# Reading a minibinder's interface with a four-helix bundle

The target was a bacterial four-helix bundle protein, or possibly one domain of it. Its binding site lay mostly on helices, bringing together residues from the beginning, middle and end of the chain.

Target sequence: MRDFKELKVWTKSHKLCLLIYGITNEFPNEEKFGVISQIRRASSSVPTNIAEGCGHDSNKEFARYLRIASASISEVEYLVILSADLNYVQEEQKIELMNQVISIKKMLYHLVKSIT

Starting minibinder, 90 residues: LDAEIKKAEKKLRKGIKEMKALGDKDLAFFIKSAEKELEKIPVVEADTPAELKEKKLQLKMPLEDFVIIADDMILVTKKDGAKEKKKKNQ

Folding the sequences together gives this model.
């Protein structure tokens, strides 16, 4: 079994999750159970699924959890776009968030390909 | 900026060398993609210093991402490669 803390993709996805929790503190209170709840859940799902996949010995199961993480990062991608279009994040914040999302998306893609 | 690009280039070339030594065909697509990105370094050009800086920033991010991806792929492949050899020898 793998230690998920050794994977840099896990570290980057964990940091993105923390950044999203910080940025969404400034979102309007009416979004508490809307966009705030949705993006926090999606962003925490990424490192959670990477960690769960590391708990399995088989590459088949590892890849399955990495694909679930990939779906979650795509959900984060959309919710970042939505948050920016609703003017909840500034342009510089949007660029930073999207760069991190794109990077993690690529990392997950290549990691899955390397074990399947 | 130039120093950061050079540092990422050095790390990536080291990672590619290690990946090639592993001999795993599942790494070939990534190696090819990473080598194509490295080919951009000597041909970065622009009409103004501001445009050149922007193009170098746009080059730096993918290079640094490839370094991170390579590190994780090497780690996973070494553990996977050991399992593959054991299965083959049975």
């Amino acid at each position: 079994m793998r230690d998920f803390k050794e994977l840099k993709v896990w570290t980057k996805s964990h940091k993105l999750c923390l950044l999203i929790y910080g940025i969404t503190n400034e979102f309007p209170n009416e979004e508490k159970f809307g966009v705030i709840s949705q993006i926090r859940r999606a962003s925490s799902s990424v490192p959670t699924n990477i960690a769960e996949g590391c708990g399995h010995d088989s590459n088949k199961e590892f890849a399955r959890y990495l694909r679930i993480a990939s779906a979650s990062i795509s959900e984060v991608e959309y919710l970042v776009i939505l948050s920016a279009d609703l003017n909840y994040v500034q342009e510089e914040q949007k660029i930073e968030l999207m760069n991190q999302v794109i990077s993690i998306k690529k990392m997950l893609y290549h990691l899955v390909k390397s074990i399947t | 900026l130039d120093a950061e690009i050079k540092k990422a280039e050095k790390k990536l070339r080291k990672g590619i060398k290690e990946m090639k030594a592993l001999g795993d065909k599942d790494l070939a697509f990534f190696i090819k993609s990473a080598e194509k990105e490295l080919e951009k370094i000597p041909v970065v050009e622009a009409d103004t210093p501001a445009e050149l800086k922007e193009k170098k920033l746009q080059l730096k991010m993918p290079l640094e991402d490839f370094v991170i991806i390579a590190d994780d792929m090497i780690l996973v492949t070494k553990k996977d490669g050991a399992k593959e050899k054991k299965k083959k020898n049975q």

All structures and outcomes here were inferred by computation rather than measured. The binder met the target through its second and third helices. Each variant was built on, and compared with, the best design so far, called the template. Residues belong to the binder unless assigned to the target.

## 1. Leu75 to Arg

The Leu75 to Arg variant was predicted to perform worse than the template. On helix 3, leucine had rested against target Glu6. Arginine kept that contact and added a backbone hydrogen bond, but Met73 lost target His110, and Val76 traded target Leu111 for target Arg2. The disturbed packing may have outweighed the new bond.

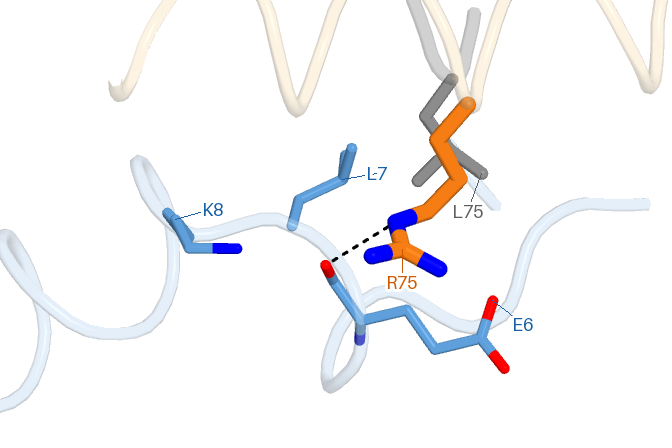
Leu75 to Arg, with the old side chain gray, the new one orange, and target Glu6, Leu7 and Lys8 blue. Throughout, dashed lines are the polar contacts of just the one model drawn; the description keeps to bonds found in a majority of the models.

## 2. Met61 to Gln, Leu75 to Gly, Lys79 to Ile

Computationally, this variant bound far less favorably than the template. The original helix 3 residues had touched target Asn99 (Met61) and target Glu6 (Leu75, and Lys79 through a salt bridge). The variant could not be placed reliably, and no single swap could be blamed.

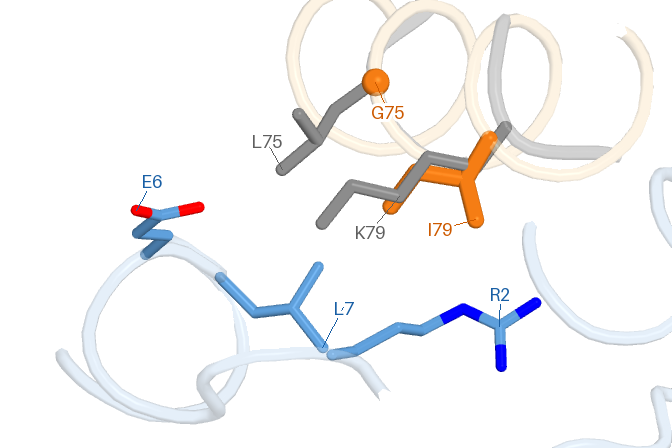
Lys79 to Ile and Leu75 to Gly near target Arg2, Glu6 and Leu7.

## 3. Phe30 to Ser

Phe30 to Ser gave a far better predicted binder and became the template. On helix 2, phenylalanine had simply leaned on target His110, whereas serine also hydrogen-bonded to it. Elsewhere, Leu27 reached target Ser114, and Asp65 gained a salt bridge to target Lys106 and contact with target Met107. Removing the bulky ring plausibly let both helices settle closer.

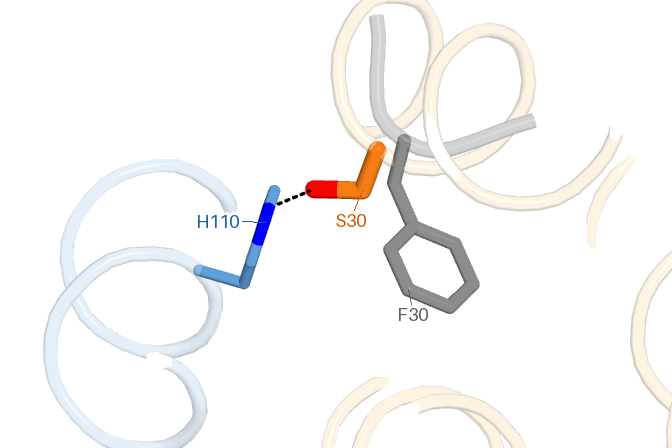
Phe30 to Ser beside target His110.

## 4. Ile68 to Val

For predicted binding, Ile68 to Val was about neutral, and the template stayed. Both side chains reached from helix 3 to target Lys8, Lys12 and Met107, so isoleucine's extra carbon seemed dispensable.

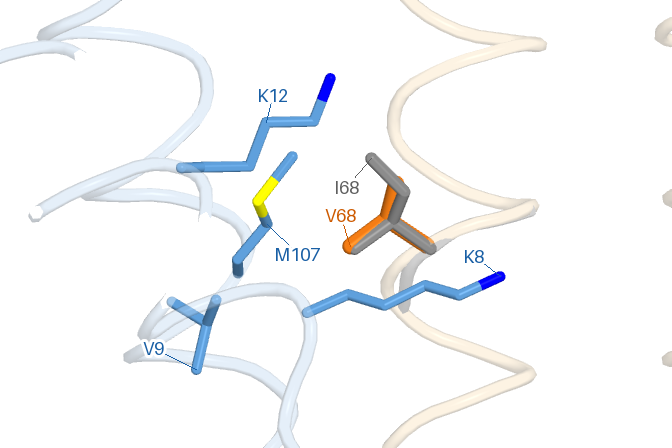
Ile68 to Val among target Lys8, Val9, Lys12 and Met107.

## 5. Asp26 to Asn, Ser30 to Tyr, Ile69 to Ser

Given these swaps, the variant was expected to fall far short of the template. Asn26 added hydrogen bonds to the target backbone at Ser114 and Thr116, but Tyr30 lost serine's bond to target His110, and neighboring Leu27 and Phe29 lost packing. Ile69 had nestled among target Lys106, Met107 and His110, while serine only grazed the methionine. Both renewed bulk at 30 and lost hydrophobic surface at 69 could have hurt.

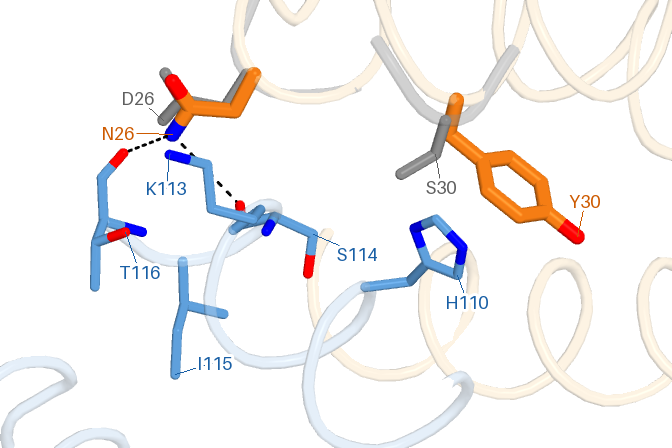
Asp26 to Asn and Ser30 to Tyr near target His110, Ser114 and Thr116.

## 6. Asp26 to Glu, Ser33 to Gln, Glu84 to Ile

These swaps were predicted to make the binder far less potent. Asp26 had lain against target Ser114, while Ser33 and Glu84 only brushed target His110 and Asn59, respectively. No dependable bound arrangement emerged, and those modest contacts did not explain so large a drop.

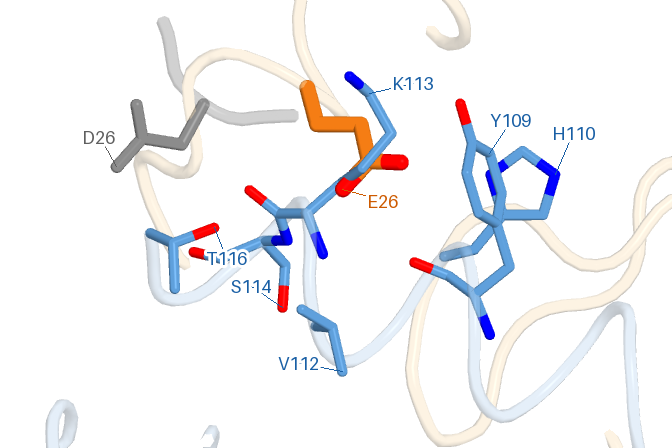
Asp26 to Glu, laid onto the template's pose, near target Lys113, Ser114 and Thr116.

## 7. Asp71 to Glu

The Asp71 to Glu variant performed on par with the template in the prediction and was not kept. The longer acid on helix 3 still touched target Lys8 but lost the salt bridge. Meanwhile, Lys83 hydrogen-bonded to the backbone of target Asp57 and approached the like-charged target Arg2. Gains and losses may have canceled.

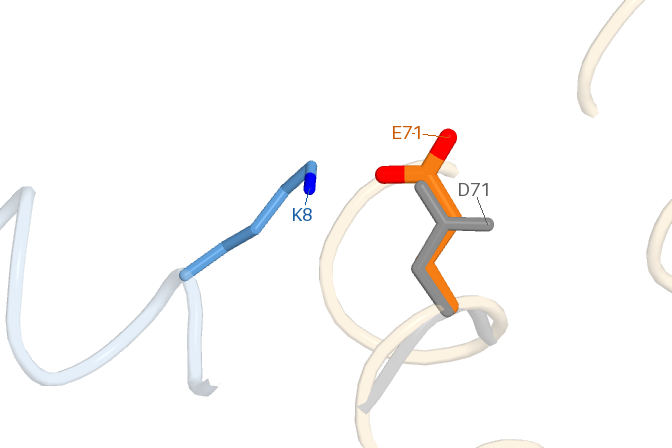
Asp71 to Glu beside target Lys8.

## 8. Leu27 to Met, Asp65 to Ser, Ile68 to Leu

As modelled, this variant bound less favorably than the template. Met27 let go of target Ser114. Ser65 kept the hydrogen bond to target Ser103 but gave up target Met107 and, being uncharged, the salt bridge to target Lys106. Leu68 retained isoleucine's partners, although Asp71 and Met73 lost packing. Any of these losses could have contributed.

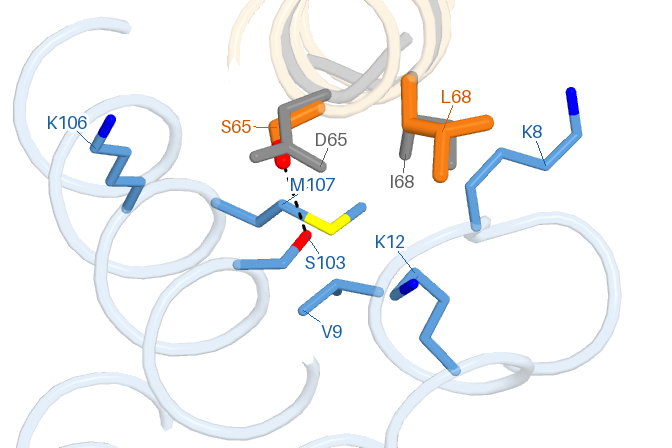
Ile68 to Leu and Asp65 to Ser near target Lys8, Ser103, Lys106 and Met107.

## 9. Asp26 to Leu, Phe29 to His, Lys79 to Ala

This combination was a far worse predicted binder, with no trustworthy placement. Phe29 on helix 2 had spanned target Tyr109, His110 and Lys113, a surface that smaller, more polar histidine might cover poorly. However, the other swaps also altered the residue facing target Ser114 and removed the charge paired with target Glu6.

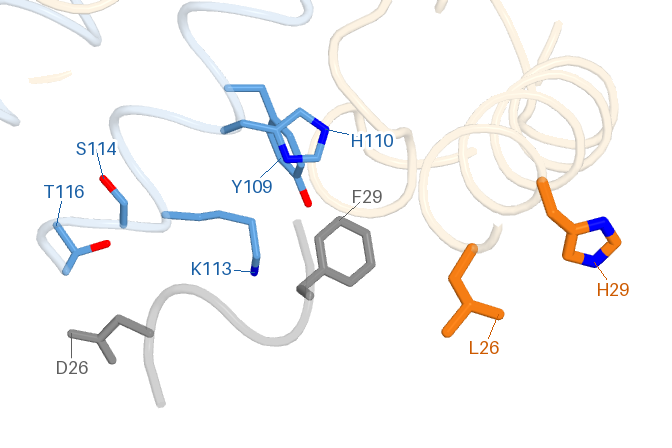
Phe29 to His and Asp26 to Leu, laid onto the template's pose, near target Tyr109, His110 and Ser114.

## 10. Asp80 to Tyr

In terms of computed binding, Asp80 to Tyr was roughly neutral, so aspartate stayed. Late in helix 3, it had formed a salt bridge with target Arg2. Tyrosine instead lay against that arginine and hydrogen-bonded to target Glu6 and the backbone of target Asp3, apparently an even trade.

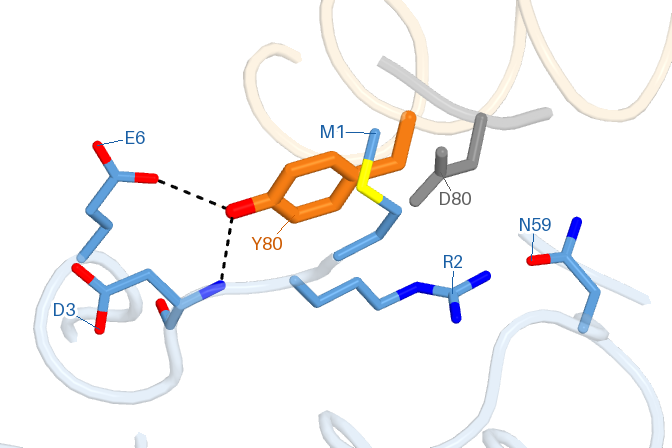
Asp80 to Tyr near target Arg2, Asp3 and Glu6.

## 11. Ser33 to Pro, Phe66 to Tyr, Asp80 to Asn

With these swaps, binding was expected to fall well below the template's. Phe66 had contacted target Lys106 and His110, and Asp80 had paired with target Arg2, but the new contacts were uncertain. Proline lacks the backbone hydrogen that helices rely on, so distortion of helix 2 was one possible cause.

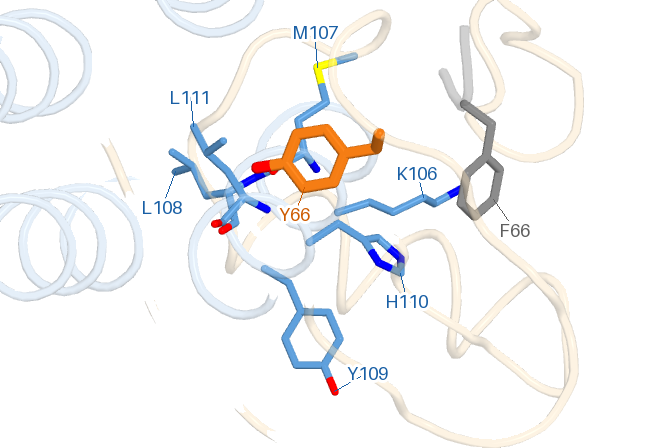
Phe66 to Tyr, laid onto the template's pose, near target Lys106 and His110.

## 12. Asp26 to Lys, Met73 to Ile, Lys79 to Glu

These swaps were predicted to make the binder more potent, and all were carried forward. The longer Lys26 extended beyond target Ser114 to target Ile115 and Thr116. Ile73 kept target His110 and Ser114 but lost target Leu111. Reversing the charge at 79 moved its salt bridge from target Glu6 to target Arg2, despite leaving like charges close together. No swap could be credited alone.

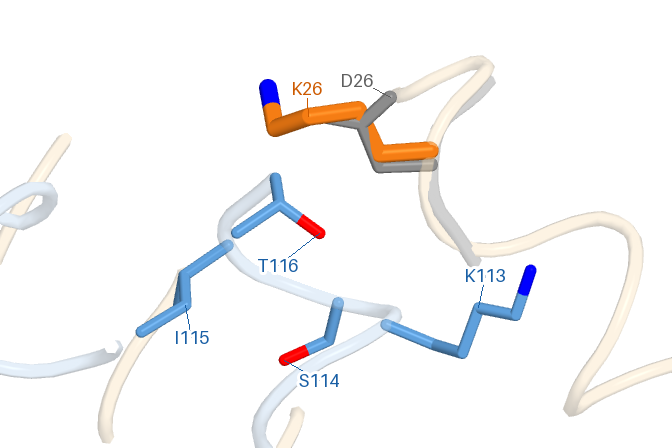
Asp26 to Lys beside target Ser114, Ile115 and Thr116.

## 13. Phe29 to Val, Ser33 to Pro, Asp65 to Asn

This variant performed far worse than the template in the prediction, and its position on the target was unresolved. It removed the ring covering target Tyr109, His110 and Lys113, put proline into helix 2, and neutralized the partner of target Lys106. Each was a plausible liability.

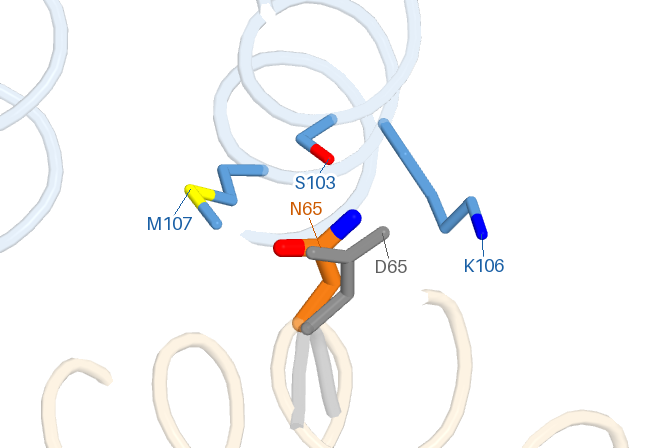
Asp65 to Asn, laid onto the template's pose, near target Ser103, Lys106 and Met107.

## 14. Leu27 to Met, Asp65 to Val, Leu75 to Tyr

Computationally, this variant bound much less favorably, without a reliable pose. Valine could supply neither Asp65's hydrogen bond to target Ser103 nor its salt bridge to target Lys106. Replacing the leucines that met target Ser114 and Glu6 may also have mattered.

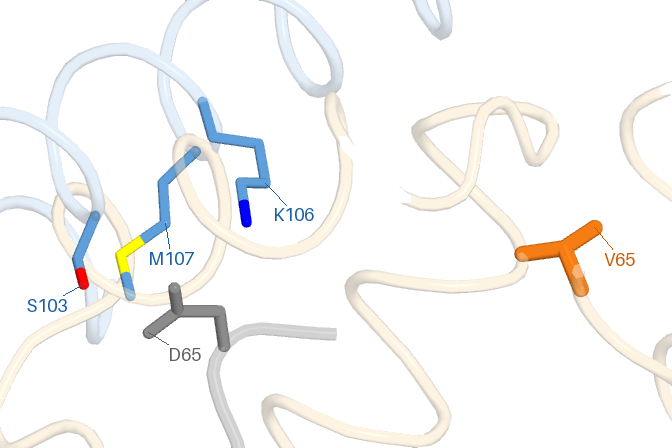
Asp65 to Val, laid onto the template's pose, near target Ser103, Lys106 and Met107.

## 15. Lys25 to Glu, Pro62 to Ser, Gly81 to Gln

Together these swaps gave a better predicted binder, which became the template. Pro62 had scarcely reached target Lys106, whereas serine hydrogen-bonded to it. Positions 25 and 81 made no lasting target contact before or after. Replacing proline and glycine may also have steadied helix 3, though the effects were not separated.

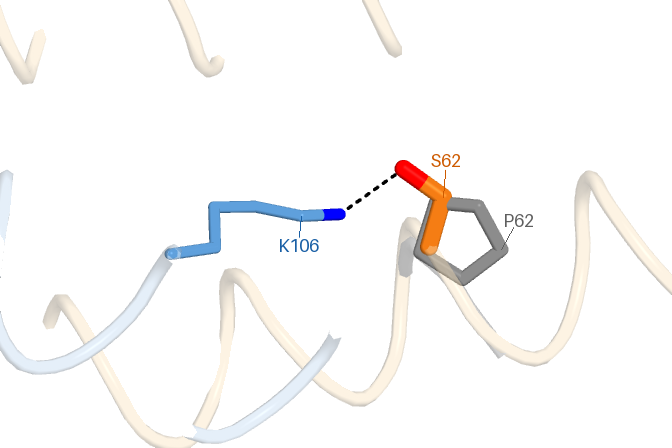
Pro62 to Ser beside target Lys106.

## 16. Asp71 to Tyr, Glu79 to Tyr, Asp80 to Ser

For predicted binding, this set was about neutral and was not kept. Tyr71 left target Lys8, and the salt bridges to target Arg2 disappeared. In apparent compensation, Tyr79 lay against target Met1 and Arg2, hydrogen-bonding to the former's backbone and to target Asp57. Ser80 preserved the bond to target Asn59.

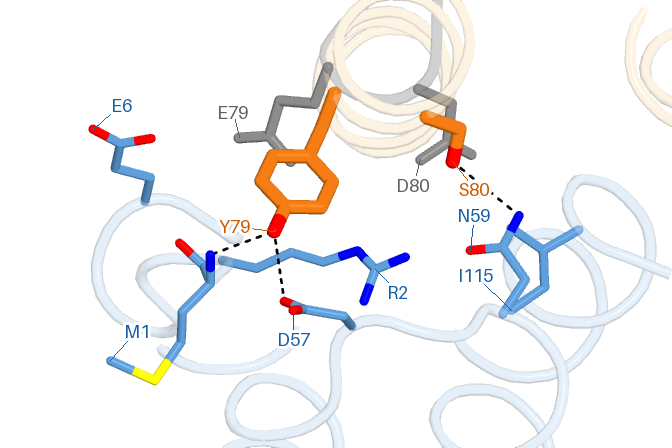
Glu79 to Tyr and Asp80 to Ser near target Met1, Arg2, Asp57 and Asn59.

## 17. Phe66 to Tyr, Ile68 to Val, Lys88 to His

Given these swaps, the variant was expected to roughly equal the template, which stayed. Tyr66 kept phenylalanine's contacts with target Lys106 and His110 and added a hydrogen bond to the latter. Val68 again preserved isoleucine's partners, and position 88 remained off the interface. The extra bond brought no evident net gain.

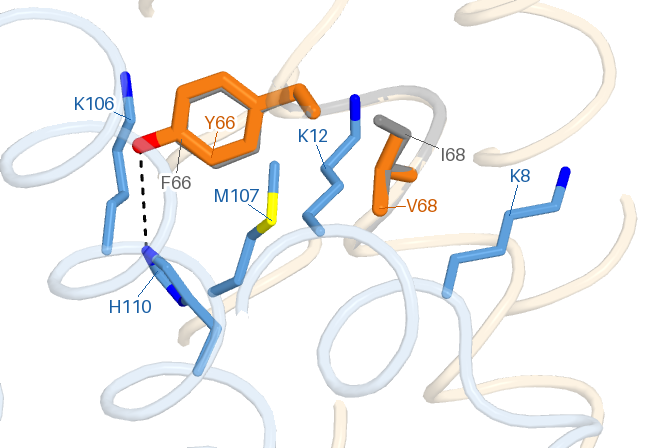
Ile68 to Val and Phe66 to Tyr near target Lys8, Lys106, Met107 and His110.

## What this target wants

Variant 15 was the best overall, with predicted binding far better than the start's.

Final sequence: LDAEIKKAEKKLRKGIKEMKALGDEKLAFSIKSAEKELEKIPVVEADTPAELKEKKLQLKMSLEDFVIIADDIILVTKEDQAKEKKKKNQ

It carried Lys25 to Glu, Asp26 to Lys, Phe30 to Ser, Pro62 to Ser, Met73 to Ile, Lys79 to Glu and Gly81 to Gln.

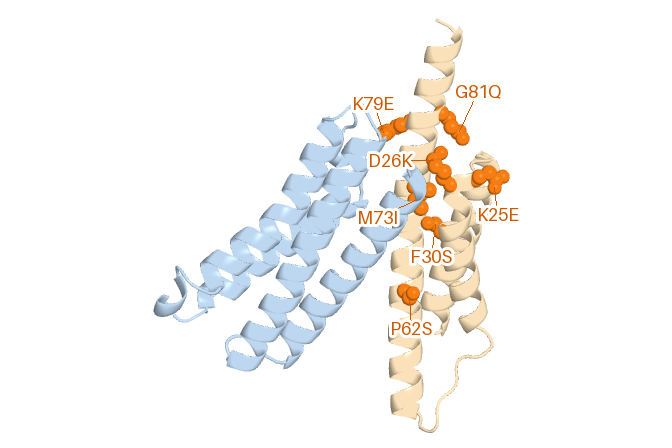
The final complex, with the target pale blue, the binder pale orange, and side chains that differ from the start as orange spheres.

Most clearly, the predictions favored small, hydrogen-bonding serine at 30, facing target His110. Around it, the best design used aromatic Phe29, hydrophobic Leu27, Phe66, Ile69 and Ile73, and long Lys26 reaching the target's tail. Combined swaps suggested a preference for acidic Asp65 and polar Ser62 beside target Lys106.

Farther along helix 3, leucine was favored over arginine at 75. Asp72 hydrogen-bonded to the target backbone at Lys8 and Val9, and Val76 met target Phe62 and Leu111, though neither was varied. Position 68 accepted valine, and 71, 79 and 80 tolerated some exchange of salt bridges for other contacts.

The predictions argued against a bulky ring at 30 and, less certainly because those swaps came in groups, against proline within helix 2, losing the phenylalanine at 29, a small polar residue at 69, or removing the charge at 65.